# Recognition of a Thiotrichaceae HIT domain-containing protein by a minibinder

Target, a HIT domain-containing protein from a Thiotrichaceae bacterium: MNSFFALNDGYPVTPLHTLIVPQRHIVSYFDLNPSEHKHLFPFLEKQRNRILKEDPTVTGFNIGINDGPDAGRSVHHLHIHLIPRRSGDMENPRGGVRGVIPEKQKYVKKMRLYKVIALPY

Starting minibinder, 64 residues: MSKLVVELVPKAEVKKVFEKQIKEYKKSKSKDSKQIVKDLEEGLKFLMDQIKDGELVPKATIKN

Predicted structure:
Amino acid sequence: MNSFFALNDGYPVTPLHTLIVPQRHIVSYFDLNPSEHKHLFPFLEKQRNRILKEDPTVTGFNIGINDGPDAGRSVHHLHIHLIPRRSGDMENPRGGVRGVIPEKQKYVKKMRLYKVIALPY
Amino acid sequence: MSKLVVELVPKAEVKKVFEKQIKEYKKSKSKDSKQIVKDLEEGLKFLMDQIKDGELVPKATIKN
């Protein structure tokens, strides 16, 4: 019987920031077995609904995993971040998870115009 | 049809779950067991630092 825990993050990004943690020791999100995969979404959904019931001002979520050392993993046991978002909790929230590289959070439309010296290749 | 049941468990149950795995991997002679034990001990410390004493922790359980 595979299971998960849900716990409060000790360094919350926002109020009610929650960690979803498998009971079985695995390091990567991609190491989840079929049973864990099947039951993760229902459990995650229950935690989302608990948060919404406790704080009706929550209007969105960021969900993420620091999967790998270059993605910022600091603890070698899988933990899924469920981060509640609320109106006004940051000045410019557009871009969301693109902000893992701060200068890339703002999405700048690129013109599809080539200059007159287009590549002939 | 199986059901996902959420139970509230004490901090000690979370600790017990990880300590059981540490004990089992310490008995193993696999080439990876020392690293796995190190990772488990790190994970246990992390989880114990997150959970307040007396806090009940939601645990997913699958019932057939």
């Amino acid at each position: 019987m595979n299971s998960f825990f849900a716990l409060n993050d000790g360094y919350p990004v926002t109020p009610l920031h929650t960690l979803i943690v498998p009971q079985r020791h695995i390091v990567s999100y991609f190491d989840l077995n079929p049973s864990e995969h099947k039951h993760l979404f229902p459990f995650l959904e229950k935690q989302r609904n608990r948060i919404l019931k406790e704080d009706p001002t929550v209007t969105g979520f960021n969900i993420g995993i620091n999967d790998g050392p270059d993605a910022g993993r600091s603890v070698h046991h899988l933990h899924i971040h469920l981060i509640p978002r609320r109106s006004g909790d940051m000045e410019n929230p557009r871009g969301g998870v693109r902000g893992v590289i701060p200068e890339k959070q703002k999405y700048v439309k690129k013109m599809r115009l080539y200059k007159v010296i287009a590549l002939p290749y | 049809m199986s059901k996902l049941v959420v139970e509230l468990v004490p901090k000690a149950e979370v600790k017990k779950v990880f300590e059981k795995q540490i004990k089992e991997y310490k008995k193993s002679k696999s080439k990876d067991s020392k690293q796995i034990v190190k990772d488990l001990e790190e994970g246990l410390k992390f989880l114990m630092d997150q959970i307040k004493d007396g806090e009940l922790v939601p645990k997913a359980t699958i019932k057939n």

The site combines a target strand carrying Phe4, Phe5, Ala6 and Leu7, a helix carrying His39, Phe43 and Gln47, and loops bearing His25, Val75, His76 and His77. The binder's second strand pairs with the target strand, its first strand lies against the target helix, and its two helices cover the adjoining surface and loops.

All structures and effects on binding here are computed from predicted interfaces, and none is measured. Each variant is compared with the parent, the best design at that point.

## 1. Lys59Val

Lys59, on the binder's second strand, rests against target Phe5. The valine variant is expected to be a much weaker binder, and it has no reliable pose. Valine generally suits strands, but it may be too short to replace lysine's methylene chain along the aromatic ring.

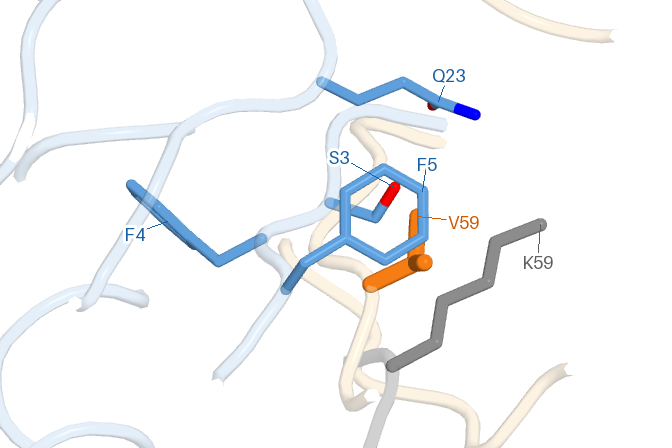
Lys59Val overlaid on the parent's pose near target Phe5 and Gln23, with the old side chain gray, the new one orange and target residues blue. Each close-up shows one of several predicted models, with close polar atoms joined by dashes; the text follows the consensus of the predictions, so the two can differ.

## 2. Pro58Ala

Pro58, in the same strand, touches target Ala6 and shares a backbone hydrogen bond with it. With alanine, the modelled interaction gets far weaker and the binder's placement becomes uncertain. Alanine probably gives up the ring's rigidity and contact surface without offering anything in exchange.

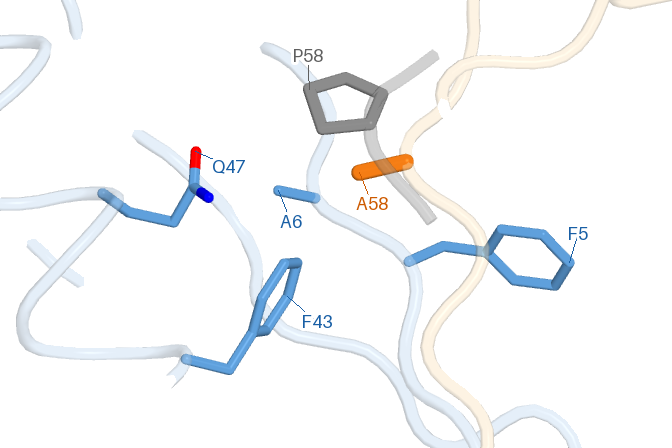
Pro58Ala overlaid on the parent's pose near target Ala6 and Gln47.

## 3. Ala60Val

Binder Ala60 pairs with the backbone of target Phe4 and nestles against both Phe4 and Phe43. Valine is predicted to diminish binding sharply, and no dependable complex emerges. Its two extra methyl groups may crowd the rings and push the paired strands apart.

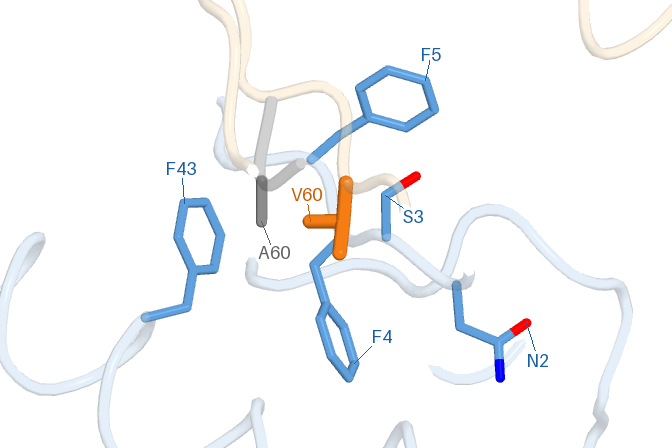
Ala60Val overlaid on the parent's pose near target Phe4 and Phe43.

## 4. Asp39Arg

Asp39, on the binder's second helix, lies against target His76. Predicted binding is much weaker with arginine, and the pose is unresolved. The mutation reverses the charge and adds length, either of which could be a poor match for these histidine-rich loops.

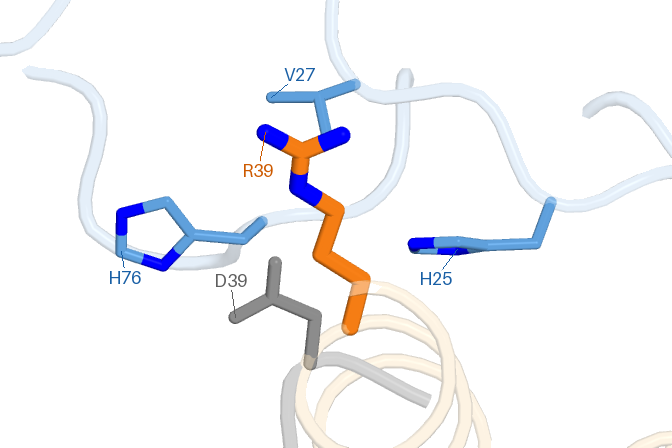
Asp39Arg overlaid on the parent's pose near target His25 and His76.

## 5. Leu40Asn

The next binder residue, Leu40, leans on target His25. Asparagine is computed to be unfavorable. It still touches His25, but binder Glu42 loses its hydrogen bond to the target His76 backbone, and binder Gln50 leaves target Leu7. A smaller, polar side chain with lower helix propensity may seat this helix less well.

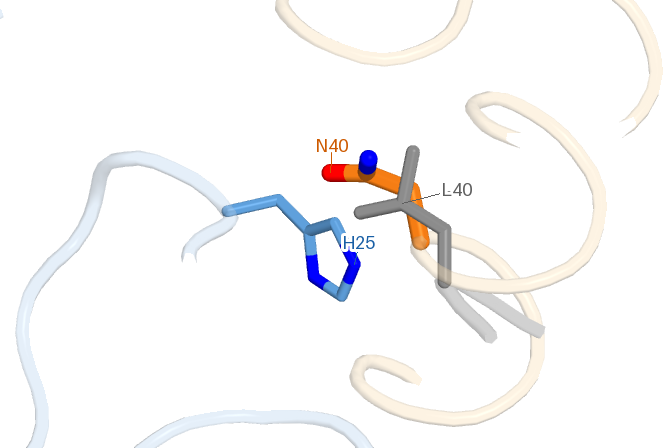
Leu40Asn beside target His25.

## 6. Phe46His

Phe46, farther along the binder's second helix, contacts target Leu19, Val75 and His79. With histidine, the modelled interaction gets much weaker, leaving no trustworthy pose. A smaller, more polar ring is probably a poor partner for the aliphatic leucine and valine.

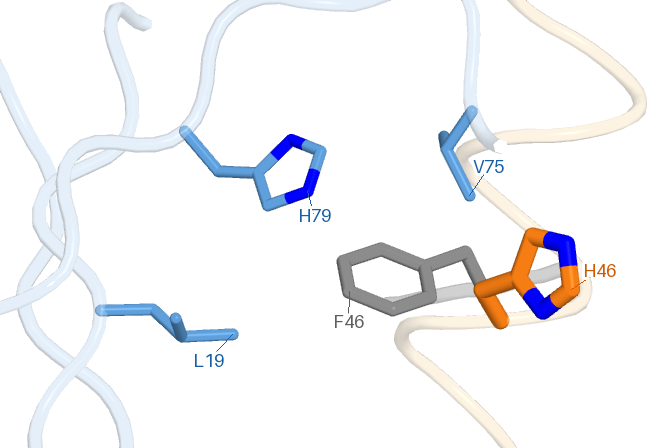
Phe46His overlaid on the parent's pose near target Leu19, Val75 and His79.

## 7. Gly43Ala

Gly43, in the middle of that helix, only grazes target Val75. The alanine variant is expected to be a stronger binder and becomes the parent. The new methyl group meets target His77. Elsewhere, binder Leu4 gains contact with target His39, while binder Phe46 loses target His79. Alanine likely fills a small gap and also steadies the helix.

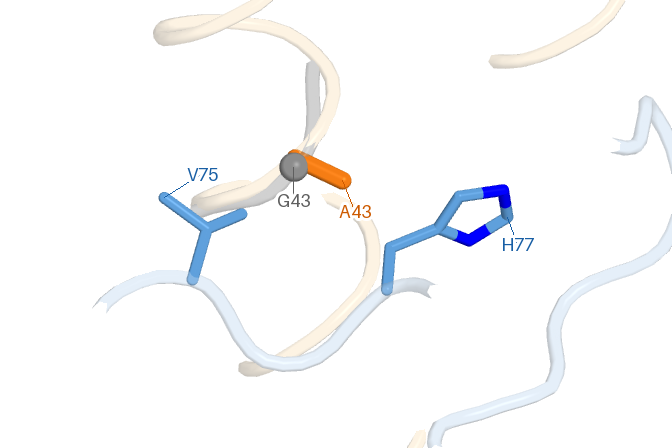
Gly43Ala beside target Val75 and His77.

## 8. Val57Arg

Val57, on the binder's second strand, sits against target Phe5. Arginine is predicted to diminish binding greatly. It finds no lasting partner on the target, and binder Ala60 loses a backbone hydrogen bond to target Ser3. Trading a compact hydrophobic group for a flexible charged one apparently loosens the strand.

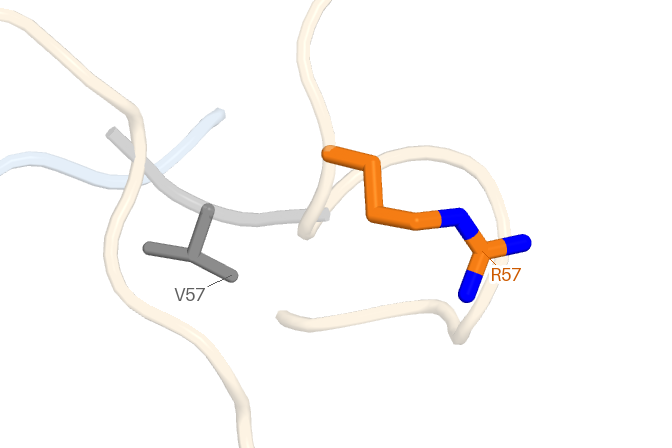
Val57Arg, with the parent binder overlaid on the variant's pose.

## 9. Ile62Val

Ile62, at the end of the same strand, touches target His39. Predicted binding is about the same with valine, so the parent stays. Valine keeps His39 and also meets target Met1, which suggests that either branched side chain serves at this edge.

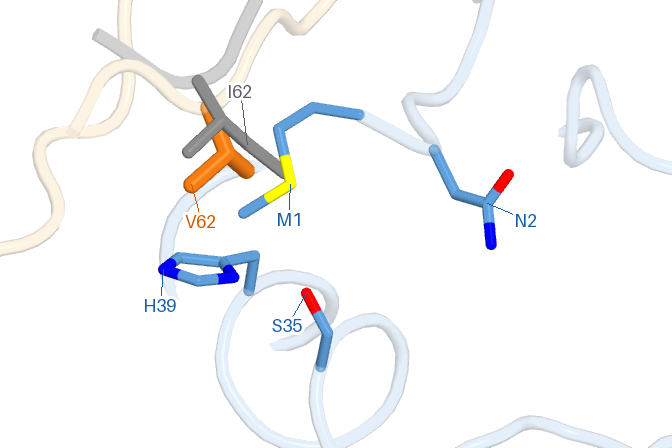
Ile62Val beside target Met1 and His39.

## 10. Phe18Tyr

Phe18, on the binder's first helix, contacts target Phe5 and His77. Tyrosine is computed to be highly unfavorable, with no well-defined complex. The only addition is a hydroxyl, which may lack either room or a hydrogen-bond partner at the tip of the ring.

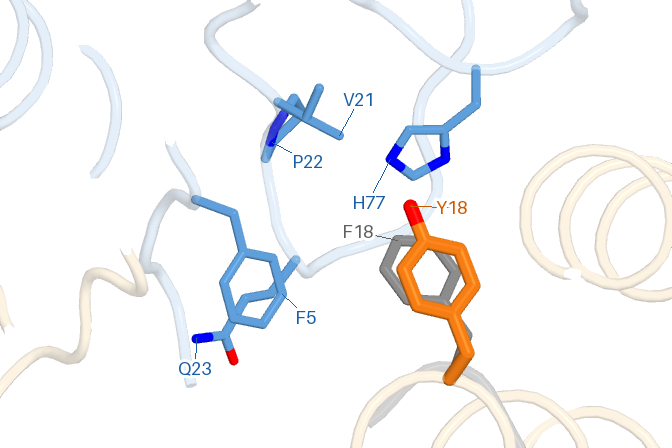
Phe18Tyr overlaid on the parent's pose near target Phe5, Val21 and His77.

## 11. Leu47Arg

Leu47, on the binder's second helix, fits against target Leu7 and Val21. The arginine variant is expected to be a far weaker binder and cannot be placed with confidence. These two target side chains offer nothing to compensate for burying a charge, which is the likely cost.

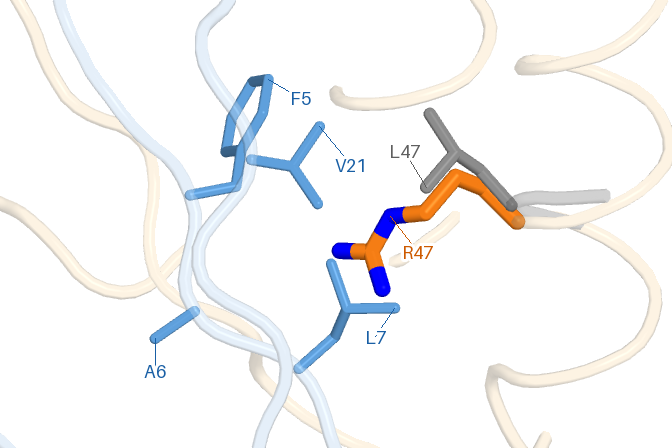
Leu47Arg overlaid on the parent's pose near target Leu7 and Val21.

## 12. Phe46Asn

In the current parent, binder Phe46 covers target Leu19 and Val75. With asparagine, the modelled interaction gets much weaker. The new side chain merely brushes Val75, binder Glu42 loses both hydrogen bonds to target His76, and binder Leu47 parts from target Val21. Together with the histidine result, this suggests that the patch needs a large nonpolar group.

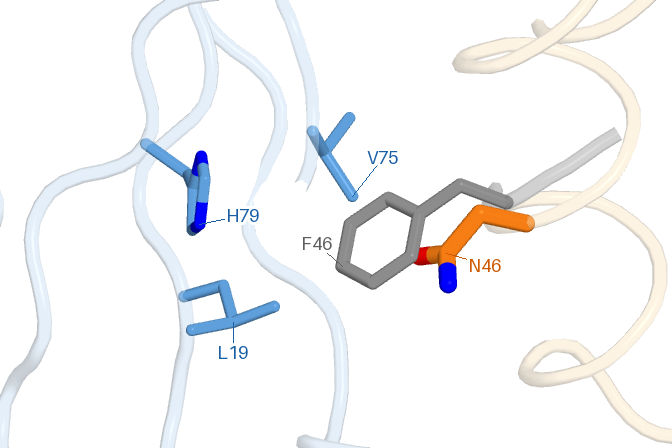
Phe46Asn near target Leu19, Val75 and His79.

## 13. Leu40Tyr

Binder Leu40 still rests on target His25. Predicted binding is weaker with tyrosine. The ring keeps that contact and its hydroxyl bonds to the target Gln23 backbone, but binder Gln21 and Glu42 lose hydrogen bonds to the backbones of target His25 and His76, respectively. Since both asparagine and tyrosine fall short, leucine's size and nonpolar character probably fit best.

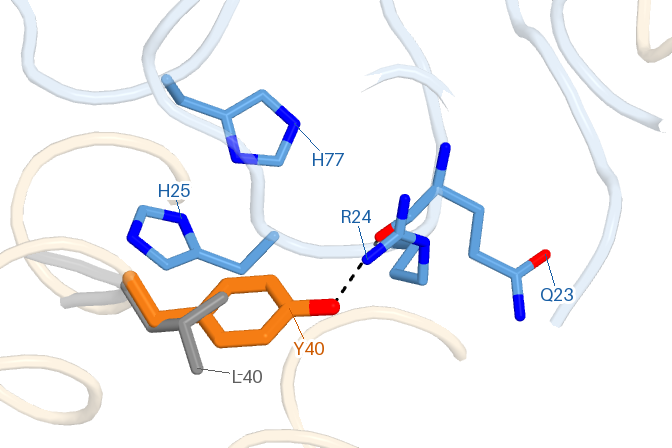
Leu40Tyr beside target Gln23 and His25.

## 14. Ile51Met

Ile51, in the loop after the binder's second helix, touches target Leu7. Methionine leaves predicted binding essentially unchanged and is not kept. It preserves the Leu7 contact while nearby contacts rearrange, so hydrophobic character may matter more here than exact shape.

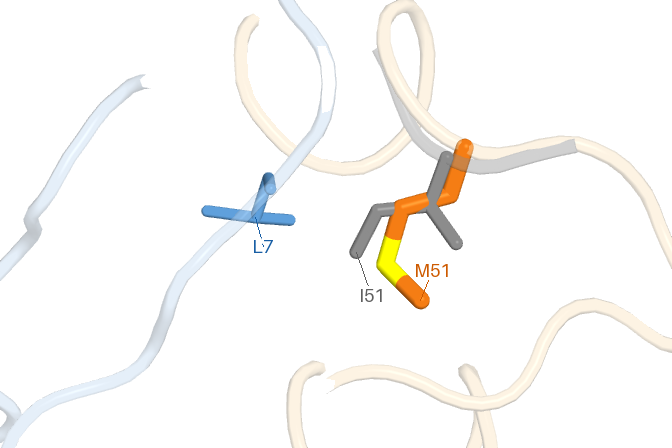
Ile51Met beside target Leu7.

## 15. Glu42Asp

Glu42, on the binder's second helix, hydrogen-bonds to both the backbone and side chain of target His76. Aspartate is computed to be roughly neutral, and the parent stands. The shorter side chain makes no persistent target contact. These bonds may gain little over hydration, so their loss alone probably does not explain the Leu40 and Phe46Asn results.

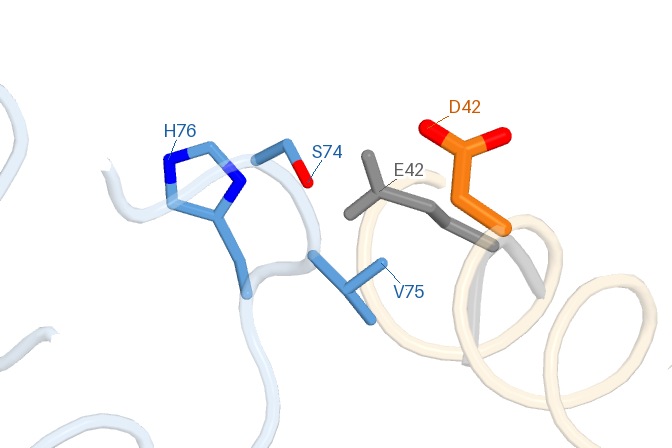
Glu42Asp near target Val75 and His76.

## 16. Gln50His

Gln50, at the end of that helix, touches target Leu7 and hydrogen-bonds to the target Gly10 backbone. The modelled interaction stays about level with histidine, and glutamine is retained. Histidine preserves both interactions and also lies against target Asp9, Gly10 and Tyr11. The contacts do not explain why this wider footprint brings no advantage.

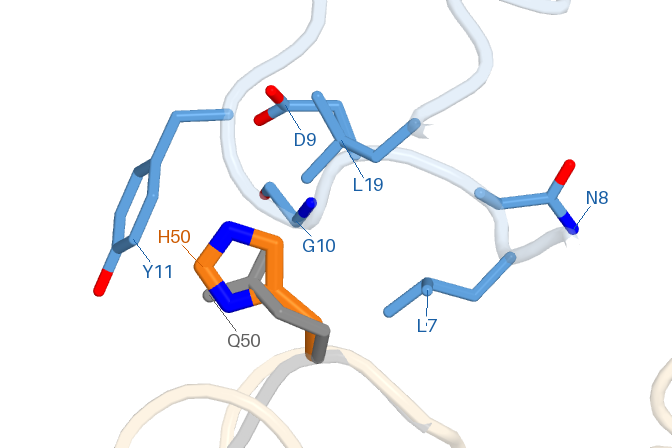
Gln50His beside target Leu7, Asp9, Gly10 and Tyr11.

## 17. Leu47Asn

Binder Leu47 spans target Leu7 and Val21. Asparagine is predicted to diminish binding severely, and the pose is again uncertain. A short neutral amide thus fares poorly, as the long charged arginine does, pointing to lost hydrophobic packing as the shared cause.

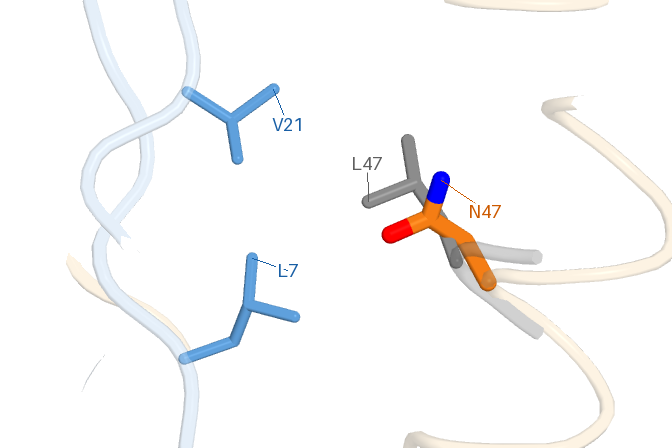
Leu47Asn overlaid on the parent's pose near target Leu7 and Val21.

## 18. Pro58Gln

Binder Pro58 holds its side-chain contact and backbone pairing with target Ala6. Glutamine is predicted to boost binding greatly, and this variant becomes the parent. It keeps both interactions and adds a hydrogen bond to Gln47 on the target helix. Elsewhere, binder Asp49 bonds to target Tyr11 and binder Phe46 regains target His79, although binder Leu4 and Val17 each lose a contact.

Removing proline is unlikely to be the whole explanation, given the result with alanine in the starting design. Glutamine's length and amide group probably let it bridge the target's strand and helix.

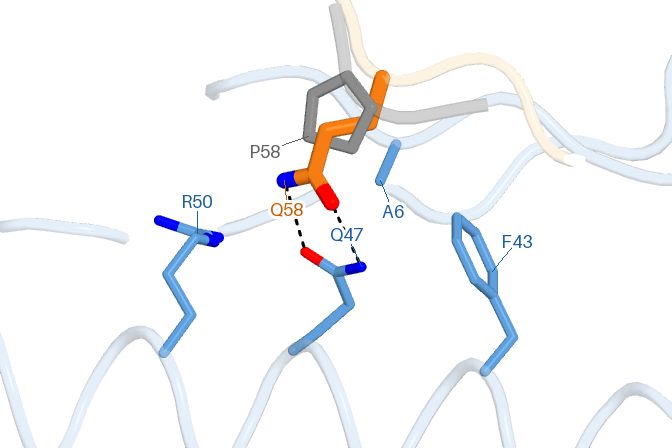
Pro58Gln beside target Ala6 and Gln47.

## 19. Val17Leu

Val17, on the binder's first helix, contacts target Phe5. The leucine variant is expected to bind about as well and is not carried forward. Leucine keeps Phe5 and reaches target Gln23. Surrounding hydrogen bonds are both gained and lost, and the changes may simply cancel.

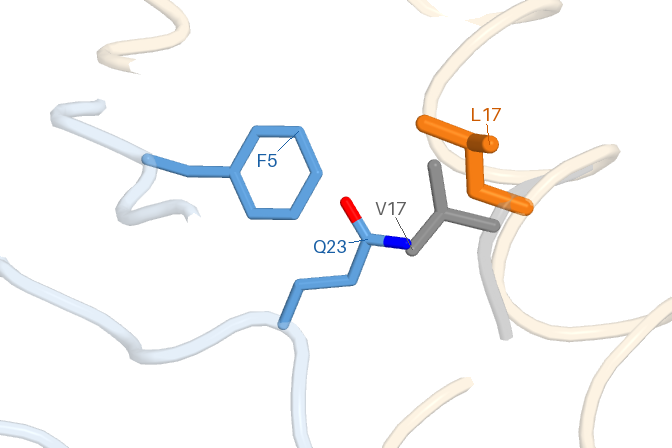
Val17Leu beside target Phe5 and Gln23.

## What the target wants from a binder

The best design is Gly43Ala/Pro58Gln: MSKLVVELVPKAEVKKVFEKQIKEYKKSKSKDSKQIVKDLEEALKFLMDQIKDGELVQKATIKN

Its interface is modelled with confidence, and its predicted binding is much stronger than that of the starting design.

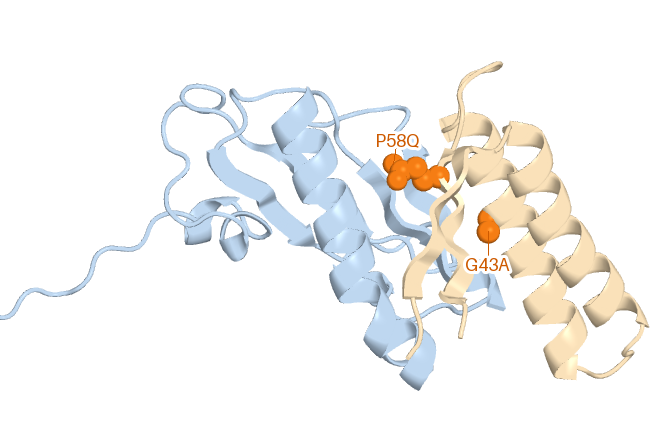
The final complex, with the target pale blue, the binder pale orange and the side chains changed from the start shown as orange spheres.

The predictions favor a binder strand paired with the target's N-terminal strand. Along it, they favor compact, hydrophobic Val57 and long Lys59 against target Phe5, small Ala60 against target Phe4 and Phe43, and Gln58 reaching target Gln47.

On the binder's helices, they favor nonpolar side chains of matched size: Phe18 at target Phe5 and His77, Leu40 at target His25, Ala43 at target His77, Phe46 at target Leu19 and Val75, and Leu47 at target Leu7 and Val21. Binder positions 17, 42, 50, 51 and 62 tolerate the substitutions tried.

The changes to avoid, by these predictions, are polar or charged groups at binder positions 18, 40, 46, 47 and 57, arginine in place of Asp39, extra bulk at 60, and short side chains such as alanine at 58 or valine at 59.